# Nanobody design against a bacterial CDGSH protein

The target was a bacterial iron-binding zinc finger CDGSH type domain-containing protein, and the sequence used may represent one domain of it.

Target sequence: MNDEPTVTITPKANGPLLVEGPCRVQRPDGTPIPVPPRKDGSPAQVVVLCRCGGSATKPFCDGSHKRNGFTDAPREAAAPTG

Starting nanobody (VHH) sequence: DVQLVESGGGLVQPGGSLRLSCVASGFTVSDHVVGWVRQAPGKGLEWVSYINDKGNTYYADSVEGRFAISRDNAKNTLYLQMNRLKPEDTAVYYCAKEYDDPEYYYQVMFEIAGQGTQVTVSS

The two are predicted to dock like this:
């Protein structure tokens, strides 16, 4: 299969969105939000975005999904946590 | 328990300087990526600076050349020297520790735990 380069978005099980490929994270007014680099200062190759809604550093993941009970299971009878 | 206590904020004129401090407990600052994030009025959080466990320092483009991060390992304390301050530097500044999880090595994921310290740059 011959695929063109694209942005790949992978929801981690019970966790954040992983965004790989050329992308720009920006505010609603269009101004850019700097993506934190890797530990060694090199540019992030994958951006890690909050999906659980609990991050204190939105839009970026801060690990809250590990502590706040976030799961991918349907919540047919439950209110959102919060 | 991880605790981060920020101090050193205040009101300053454009072109002025401030030094922020962050006293950490519950972990050793030299063993982790630690740094600063800020939230300007009406905006989301953005990273400002960090120092990694090898002592290398990094800065967001908007502050590079004006801010200097350092740490005092004996006091388990992180500092941010802010020079040539501009109105756009007005924000609540939070000290941050990395969320260290091998599953998420792609970017530094900053955790905040303190109440932050207000920096206001205004005439």

The site lay mostly in two target loop regions, around Ile33 to Val46 and Ala56 to Gly63, bordered by strand residues and a helical stretch from His65 to Arg67. Numbering is sequential along each chain and follows no antibody scheme.

All structures and binding effects described here were computed, and however plausible, none was measured. At each step, a script made substitutions in the best design so far.

## Glu103 to Asp, Gln107 to Tyr and Glu111 to Asp

This combination was inferior to the starting design by the score and was dropped. Binder Glu103 and Glu111 had formed salt bridges with target Lys66 and Arg67, respectively. Binder Gln107 had rested against target Pro36 and Val48, hydrogen bonding to the latter's backbone. Aspartate keeps the charge with less reach, while tyrosine adds bulk, but the variant could not be placed reliably, leaving the cause open.

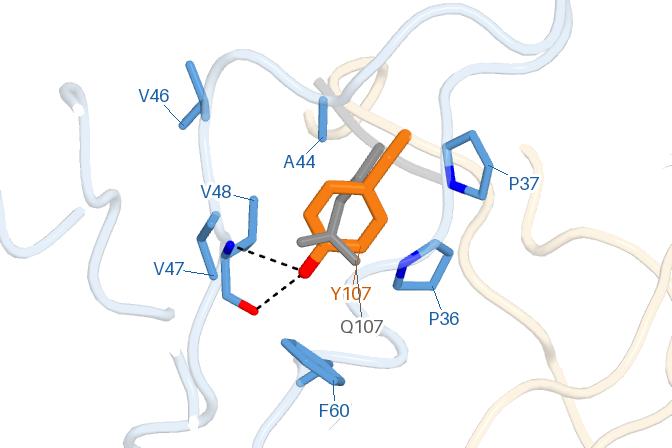
Binder Gln107 to Tyr near target Pro36, Val48 and Phe60, with the old side chain gray, the new one orange and target residues blue. Throughout, dashed lines are the polar contacts of just the one model drawn; some don't hold up in repeat predictions, and the text doesn't count them.

## Tyr58 to Gln, Tyr106 to Ile and Phe110 to Met

Predicted binding was far weaker without these aromatic rings. Binder Tyr58 had lain against target Asp40 and Gly41, binder Tyr106 against target Leu18, Val46 and Val48, and binder Phe110 against target Pro36. Losing several broad packing surfaces together may have been too costly, although no dependable model of the complex emerged.

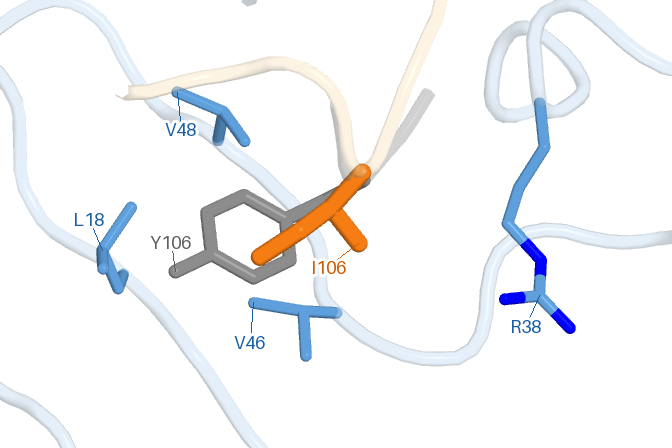
Binder Tyr106 to Ile beside target Leu18, Val46 and Val48.

## Tyr99 to Asn and Ile112 to Tyr

The pair was predicted to be damaging. Binder Tyr99 had covered target Asp62 and Gly63, and binder Ile112 had met target Ala56. One side chain shrank and the other grew, so either could have spoiled the fit along this loop. Their new contacts were uncertain.

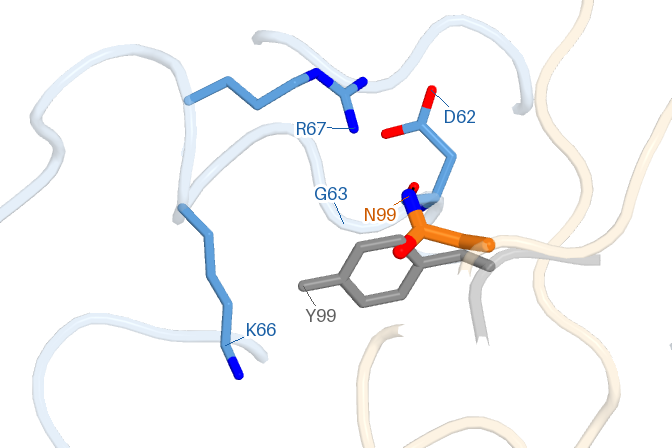
Binder Tyr99 to Asn with target Asp62, Gly63, Lys66 and Arg67.

## Glu103 to Arg and Val108 to Glu

These substitutions were predicted to destabilize the complex greatly, and the starting design remained in place. Arginine put a positive charge where binder Glu103 had paired with target Lys66. Binder Val108 had packed against target Lys39 and shared a backbone hydrogen bond with target Pro37. Charge repulsion or the cost of burying a carboxylate could explain the result, but the variant had no well-defined binding geometry.

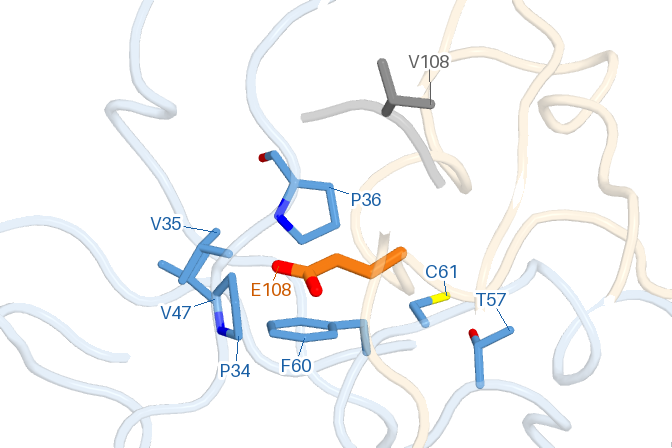
Binder Val108 to Glu, with the variant laid onto the earlier design's pose, shown with target Pro36, Val47, Phe60 and Cys61.

## Pro102 to Asp and Tyr105 to Asp

Predicted binding was far stronger with these aspartates, and both were carried forward in the new best design so far. Binder Tyr105 had only grazed target Arg38. Its replacement formed a salt bridge with that arginine, packed against target Gln45 and made backbone-to-backbone hydrogen bonds with target Gln45 and Val46.

The surrounding contacts also changed. Binder Tyr104 left target Lys12, Pro16 and His65, while binder Gln107 added contacts with target Val35, Val46, Val47 and Phe60. A small acid plausibly let the backbones approach while complementing the arginine. Binder position 102 had no lasting contact before or after, but removing proline may have freed the loop, so neither substitution could take sole credit.

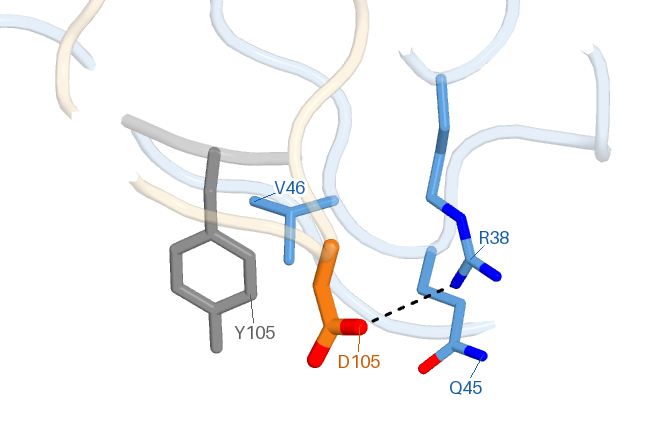
Binder Tyr105 to Asp with target Arg38, Gln45 and Val46, the old binder laid onto the new pose.

## Tyr104 to Asp, Gln107 to Tyr and Val108 to Ile

By the score, this variant was far inferior to the best design so far. Binder Tyr104 had merely brushed target Arg38, and binder Val108 had lain along target Pro37 to Lys39. Binder Gln107 had nestled among hydrophobic residues while hydrogen bonding to the backbone of target Val46 and Val48. A rigid ring might fit poorly there, though the modelling gave no reliable arrangement to inspect.

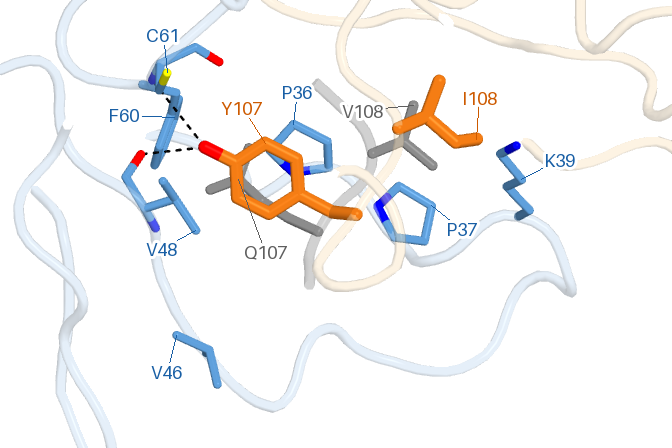
Binder Gln107 to Tyr and Val108 to Ile near target Pro36, Pro37, Lys39 and Val48.

## Asn52 to Trp, Gln107 to Met and Met109 to Asn

This step was predicted to be severely damaging. Binder Asn52 had hydrogen bonded to the backbone of target Lys39, and binder Met109 had packed against target Val48 and Cys61. The substitutions exchanged hydrogen-bonding amides for largely nonpolar groups and put an amide at a hydrophobic contact. Any of these mismatches could have mattered, and the binder's placement was unresolved.

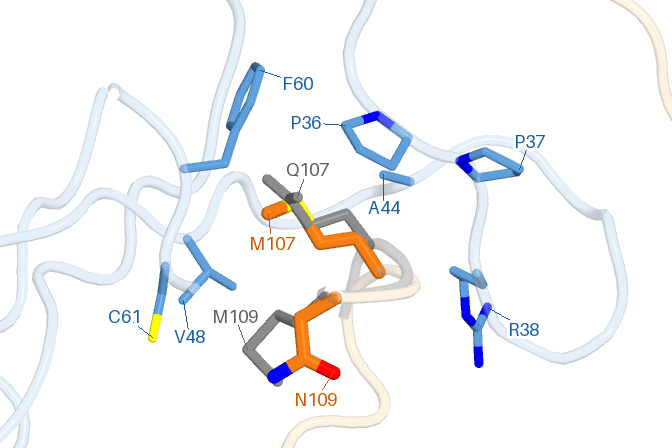
Binder Gln107 to Met and Met109 to Asn near target Pro36, Val48, Phe60 and Cys61.

## Val34 to Thr, Tyr104 to Asp and Gln107 to Tyr

Much weaker binding was predicted, and no convincing complex was obtained. Binder Val34 had made no persistent target contact, so any effect there was probably indirect. The other substitutions had already appeared together in a poor variant, and the close packing around binder Gln107 made its replacement the likelier cause.

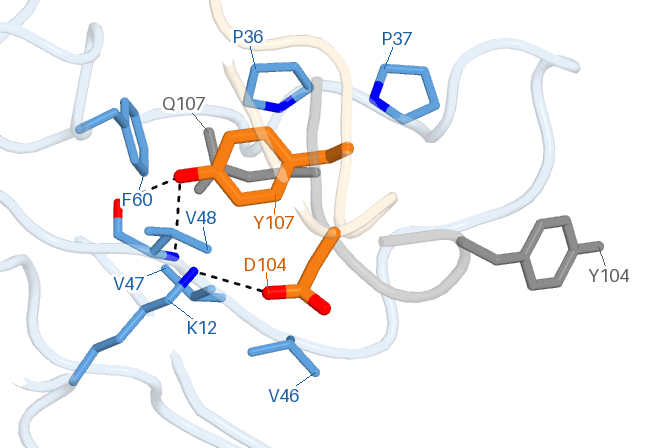
Binder Gln107 to Tyr and Tyr104 to Asp with target Lys12, Pro36, Val48 and Phe60.

## Phe110 to His and Glu111 to Gln

Together these were predicted to destabilize the complex. Binder His110 still met target Pro36, though with a more polar ring. Binder Gln111 stayed against target Asp62 and gained a hydrogen bond to its backbone, but the salt bridge to target Arg67 disappeared. Poorer hydrophobic packing, the lost charge pair or both may have been responsible.

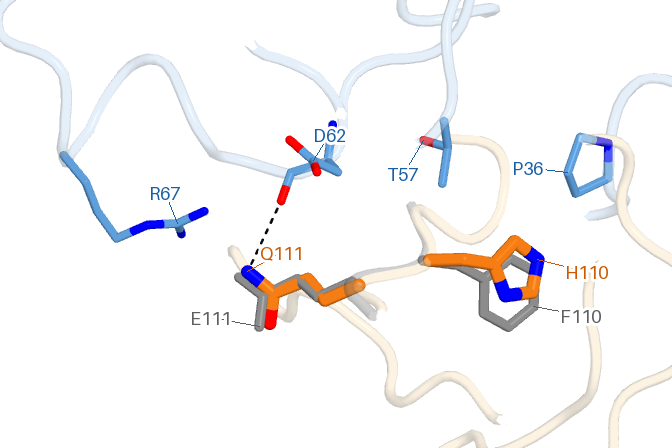
Binder Phe110 to His and Glu111 to Gln with target Pro36, Thr57, Asp62 and Arg67.

## Tyr106 to Ala and Glu111 to Gln

This pair was predicted to be tolerated, but offered no clear gain and was not kept. Binder Ala106 reached only target Val46, giving up target Leu18 and Val48, while binder Asp105 gained packing against target Arg38. Binder Gln111 behaved as in the previous step. Neither the ring at 106 nor the charge at 111 thus seemed essential, which pointed to binder His110 as the likelier source of the previous loss.

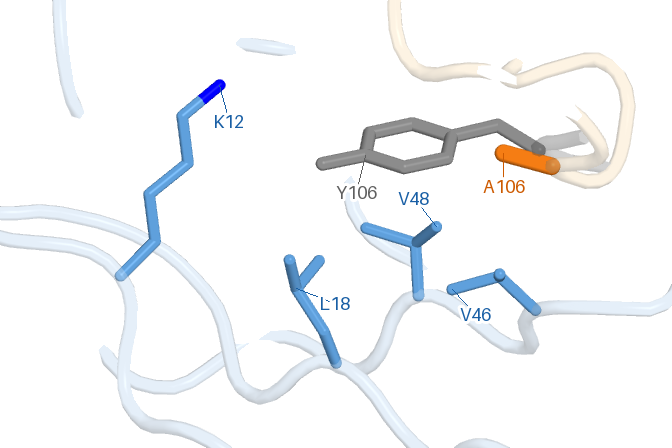
Binder Tyr106 to Ala beside target Lys12, Leu18, Val46 and Val48.

## Tyr99 to Asn and Tyr106 to Leu

The resulting design was far inferior by the score. Binder Asn99 touched target Asp62 and hydrogen bonded to its backbone, but lacked the tyrosine's reach to target Gly63 and Lys66. Binder Leu106 retained target Val46 and Val48. Among other shifts, binder Asp100 lost its salt bridge to target Lys39 as binder Asp105 gained contacts there, and binder Met109 left target Val48. Since even alanine had been tolerated at 106, losing the ring at 99 was the more plausible cause.

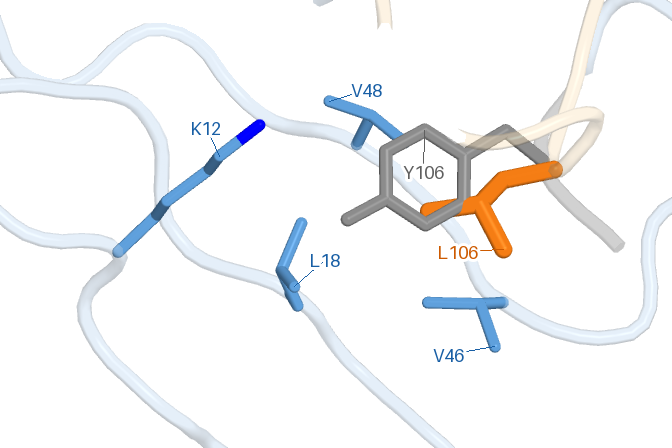
Binder Tyr106 to Leu beside target Lys12, Leu18, Val46 and Val48.

## Tyr50 to Ile and Val108 to Tyr

Predicted binding became far weaker. Both original binder residues had held target Pro37 and Lys39, and binder Tyr50 had also hydrogen bonded to the backbone of target Arg38. Isoleucine has no hydroxyl for such a bond, and tyrosine at 108 may have crowded the loop. Without a trustworthy structure, neither explanation could be checked.

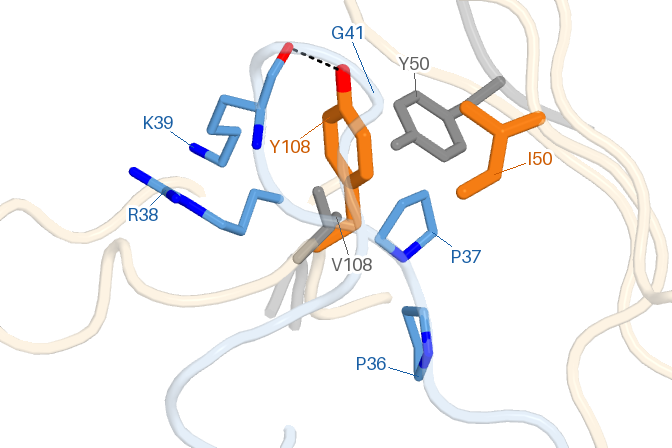
Binder Val108 to Tyr and Tyr50 to Ile around target Pro37, Arg38 and Lys39.

## Tyr104 to Asp and Val108 to Ile

Predicted binding was essentially unchanged, and the pair was not adopted. Binder Asp104 made a backbone hydrogen bond with target Arg38. Binder Ile108 kept the valine's contacts and added packing against target Pro37, as suits a similar branched side chain. The same pair had fared far worse when accompanied by Gln107 to Tyr, which singled out that substitution as damaging in this background.

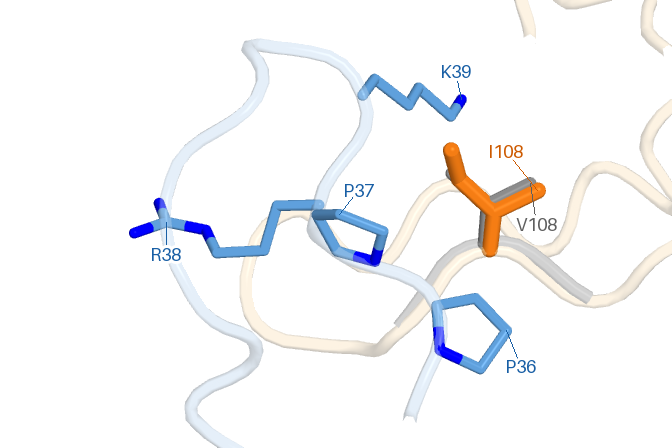
Binder Val108 to Ile alongside target Pro36, Pro37, Arg38 and Lys39.

## Tyr50 to Ile and Asp105 to Phe

These changes were predicted to destabilize the complex severely. Binder Ile50 kept contact with target Pro37 but lost the packing against target Lys39 and the bond to the target Arg38 backbone. Binder Phe105 found no stable contact, forfeiting the aspartate's salt bridge and backbone pairing. Both substitutions removed interactions with the same arginine, so both may have contributed.

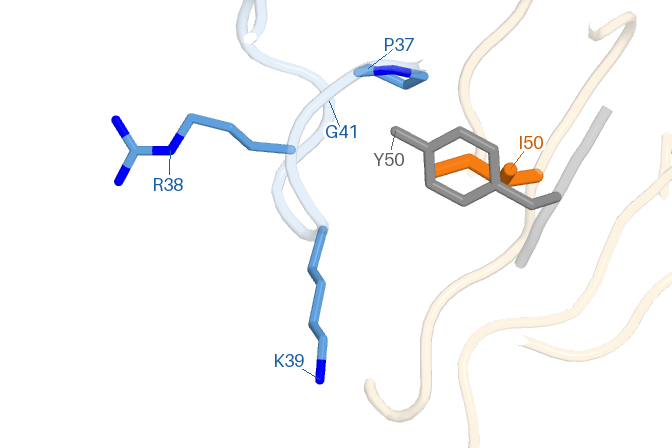
Binder Tyr50 to Ile with target Pro37, Arg38, Lys39 and Gly41.

## Asp102 to Pro, Asp105 to Asn and Met109 to Asn

This set was inferior by the score and was discarded. Binder Asn105, similar in size to aspartate but neutral, held none of its contacts, and binder Asn109 only skimmed target Val48 and Cys61. That was consistent with a need for charge at 105 and hydrophobic bulk at 109. The restored proline made no regular contact but might also have reshaped the loop.

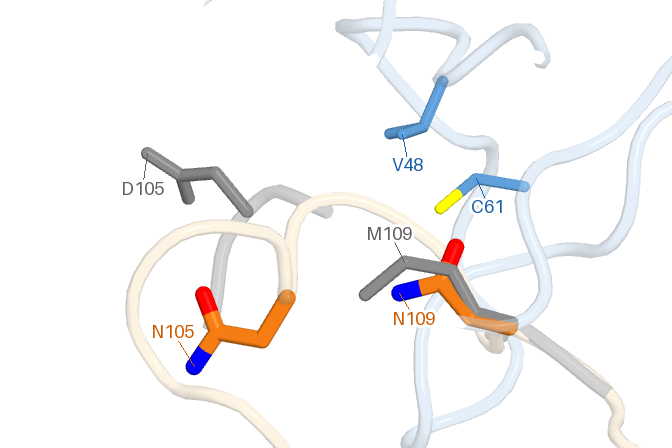
Binder Asp105 to Asn and Met109 to Asn with target Val48 and Cys61, the old binder laid onto the new pose.

## Thr57 to Ser, Tyr58 to Asn and Glu111 to Asp

The combination was predicted to be advantageous and became the best design so far. Binder position 57 had no sustained target contact in either form. Binder Asn58 lost the tyrosine's hydrogen bond to target Asp40 and only lightly touched that loop. Binder Asp111 preserved the salt bridge to target Arg67 but sat near the like charge of target Asp62. These contacts did not explain the gain.

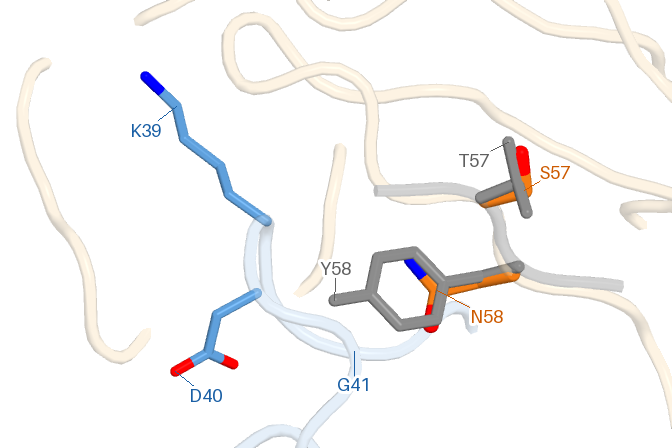
Binder Tyr58 to Asn and Thr57 to Ser near target Lys39, Asp40 and Gly41.

## Glu98 to Tyr and Asp101 to Gly

Removing these acids was predicted to be highly damaging, and the variant was set aside. Binder Glu98 had formed a salt bridge with target Lys39, and binder Asp101 another with target Lys12. Lost charge pairing, perhaps with added flexibility from glycine, was a reasonable explanation, although the new binding mode could not be established.

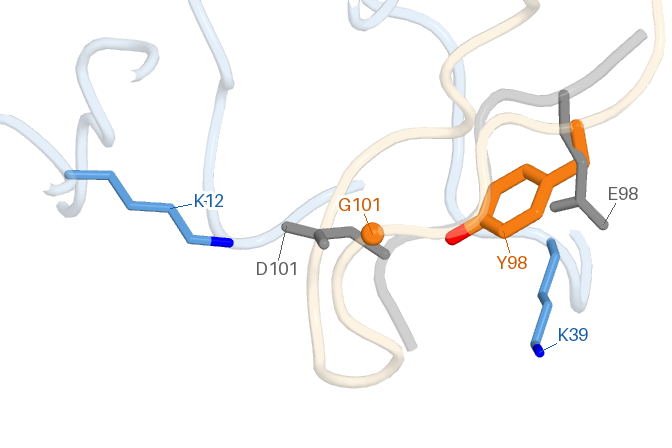
Binder Glu98 to Tyr and Asp101 to Gly with target Lys12 and Lys39.

## The final design and what the target favored

The best design overall carried Thr57 to Ser, Tyr58 to Asn, Pro102 to Asp, Tyr105 to Asp and Glu111 to Asp. It was far superior to the start by the score, and its interface was predicted with moderate confidence.

Final sequence: DVQLVESGGGLVQPGGSLRLSCVASGFTVSDHVVGWVRQAPGKGLEWVSYINDKGNSNYADSVEGRFAISRDNAKNTLYLQMNRLKPEDTAVYYCAKEYDDDEYDYQVMFDIAGQGTQVTVSS

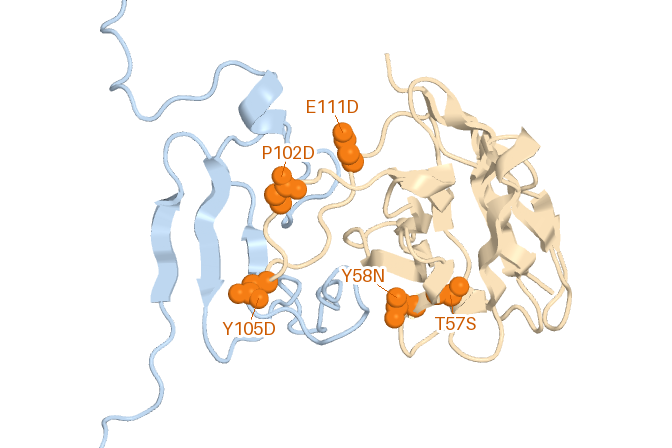
The whole final complex, with the target pale blue, the binder pale orange and side chains that differ from the start as orange spheres.

The predictions favored binder acids facing the target's basic residues: Asp105 at target Arg38, Glu98 and Asp100 at target Lys39, and Asp101 at target Lys12. The largest gain came when binder Asp105, introduced with Asp102, also paired with the target backbone.

They also favored keeping binder Gln107 for its snug packing and hydrogen bonds, with valine or isoleucine at 108 and hydrophobic Met109 and Phe110 beside it. Binder Tyr50 and Tyr99 supplied broad aromatic contacts with the target loops, as did the untested Trp47. Binder positions 58, 104, 106 and 111 appeared more forgiving in some combinations.

The clearest substitution to avoid was tyrosine at binder position 107. The predictions also disfavored variants that removed the acids at 98, 101 or 105, lost the rings at 50 or 99, put glutamate or tyrosine at 108, or made 109 or 110 more polar, though each of those changes was tested only alongside others.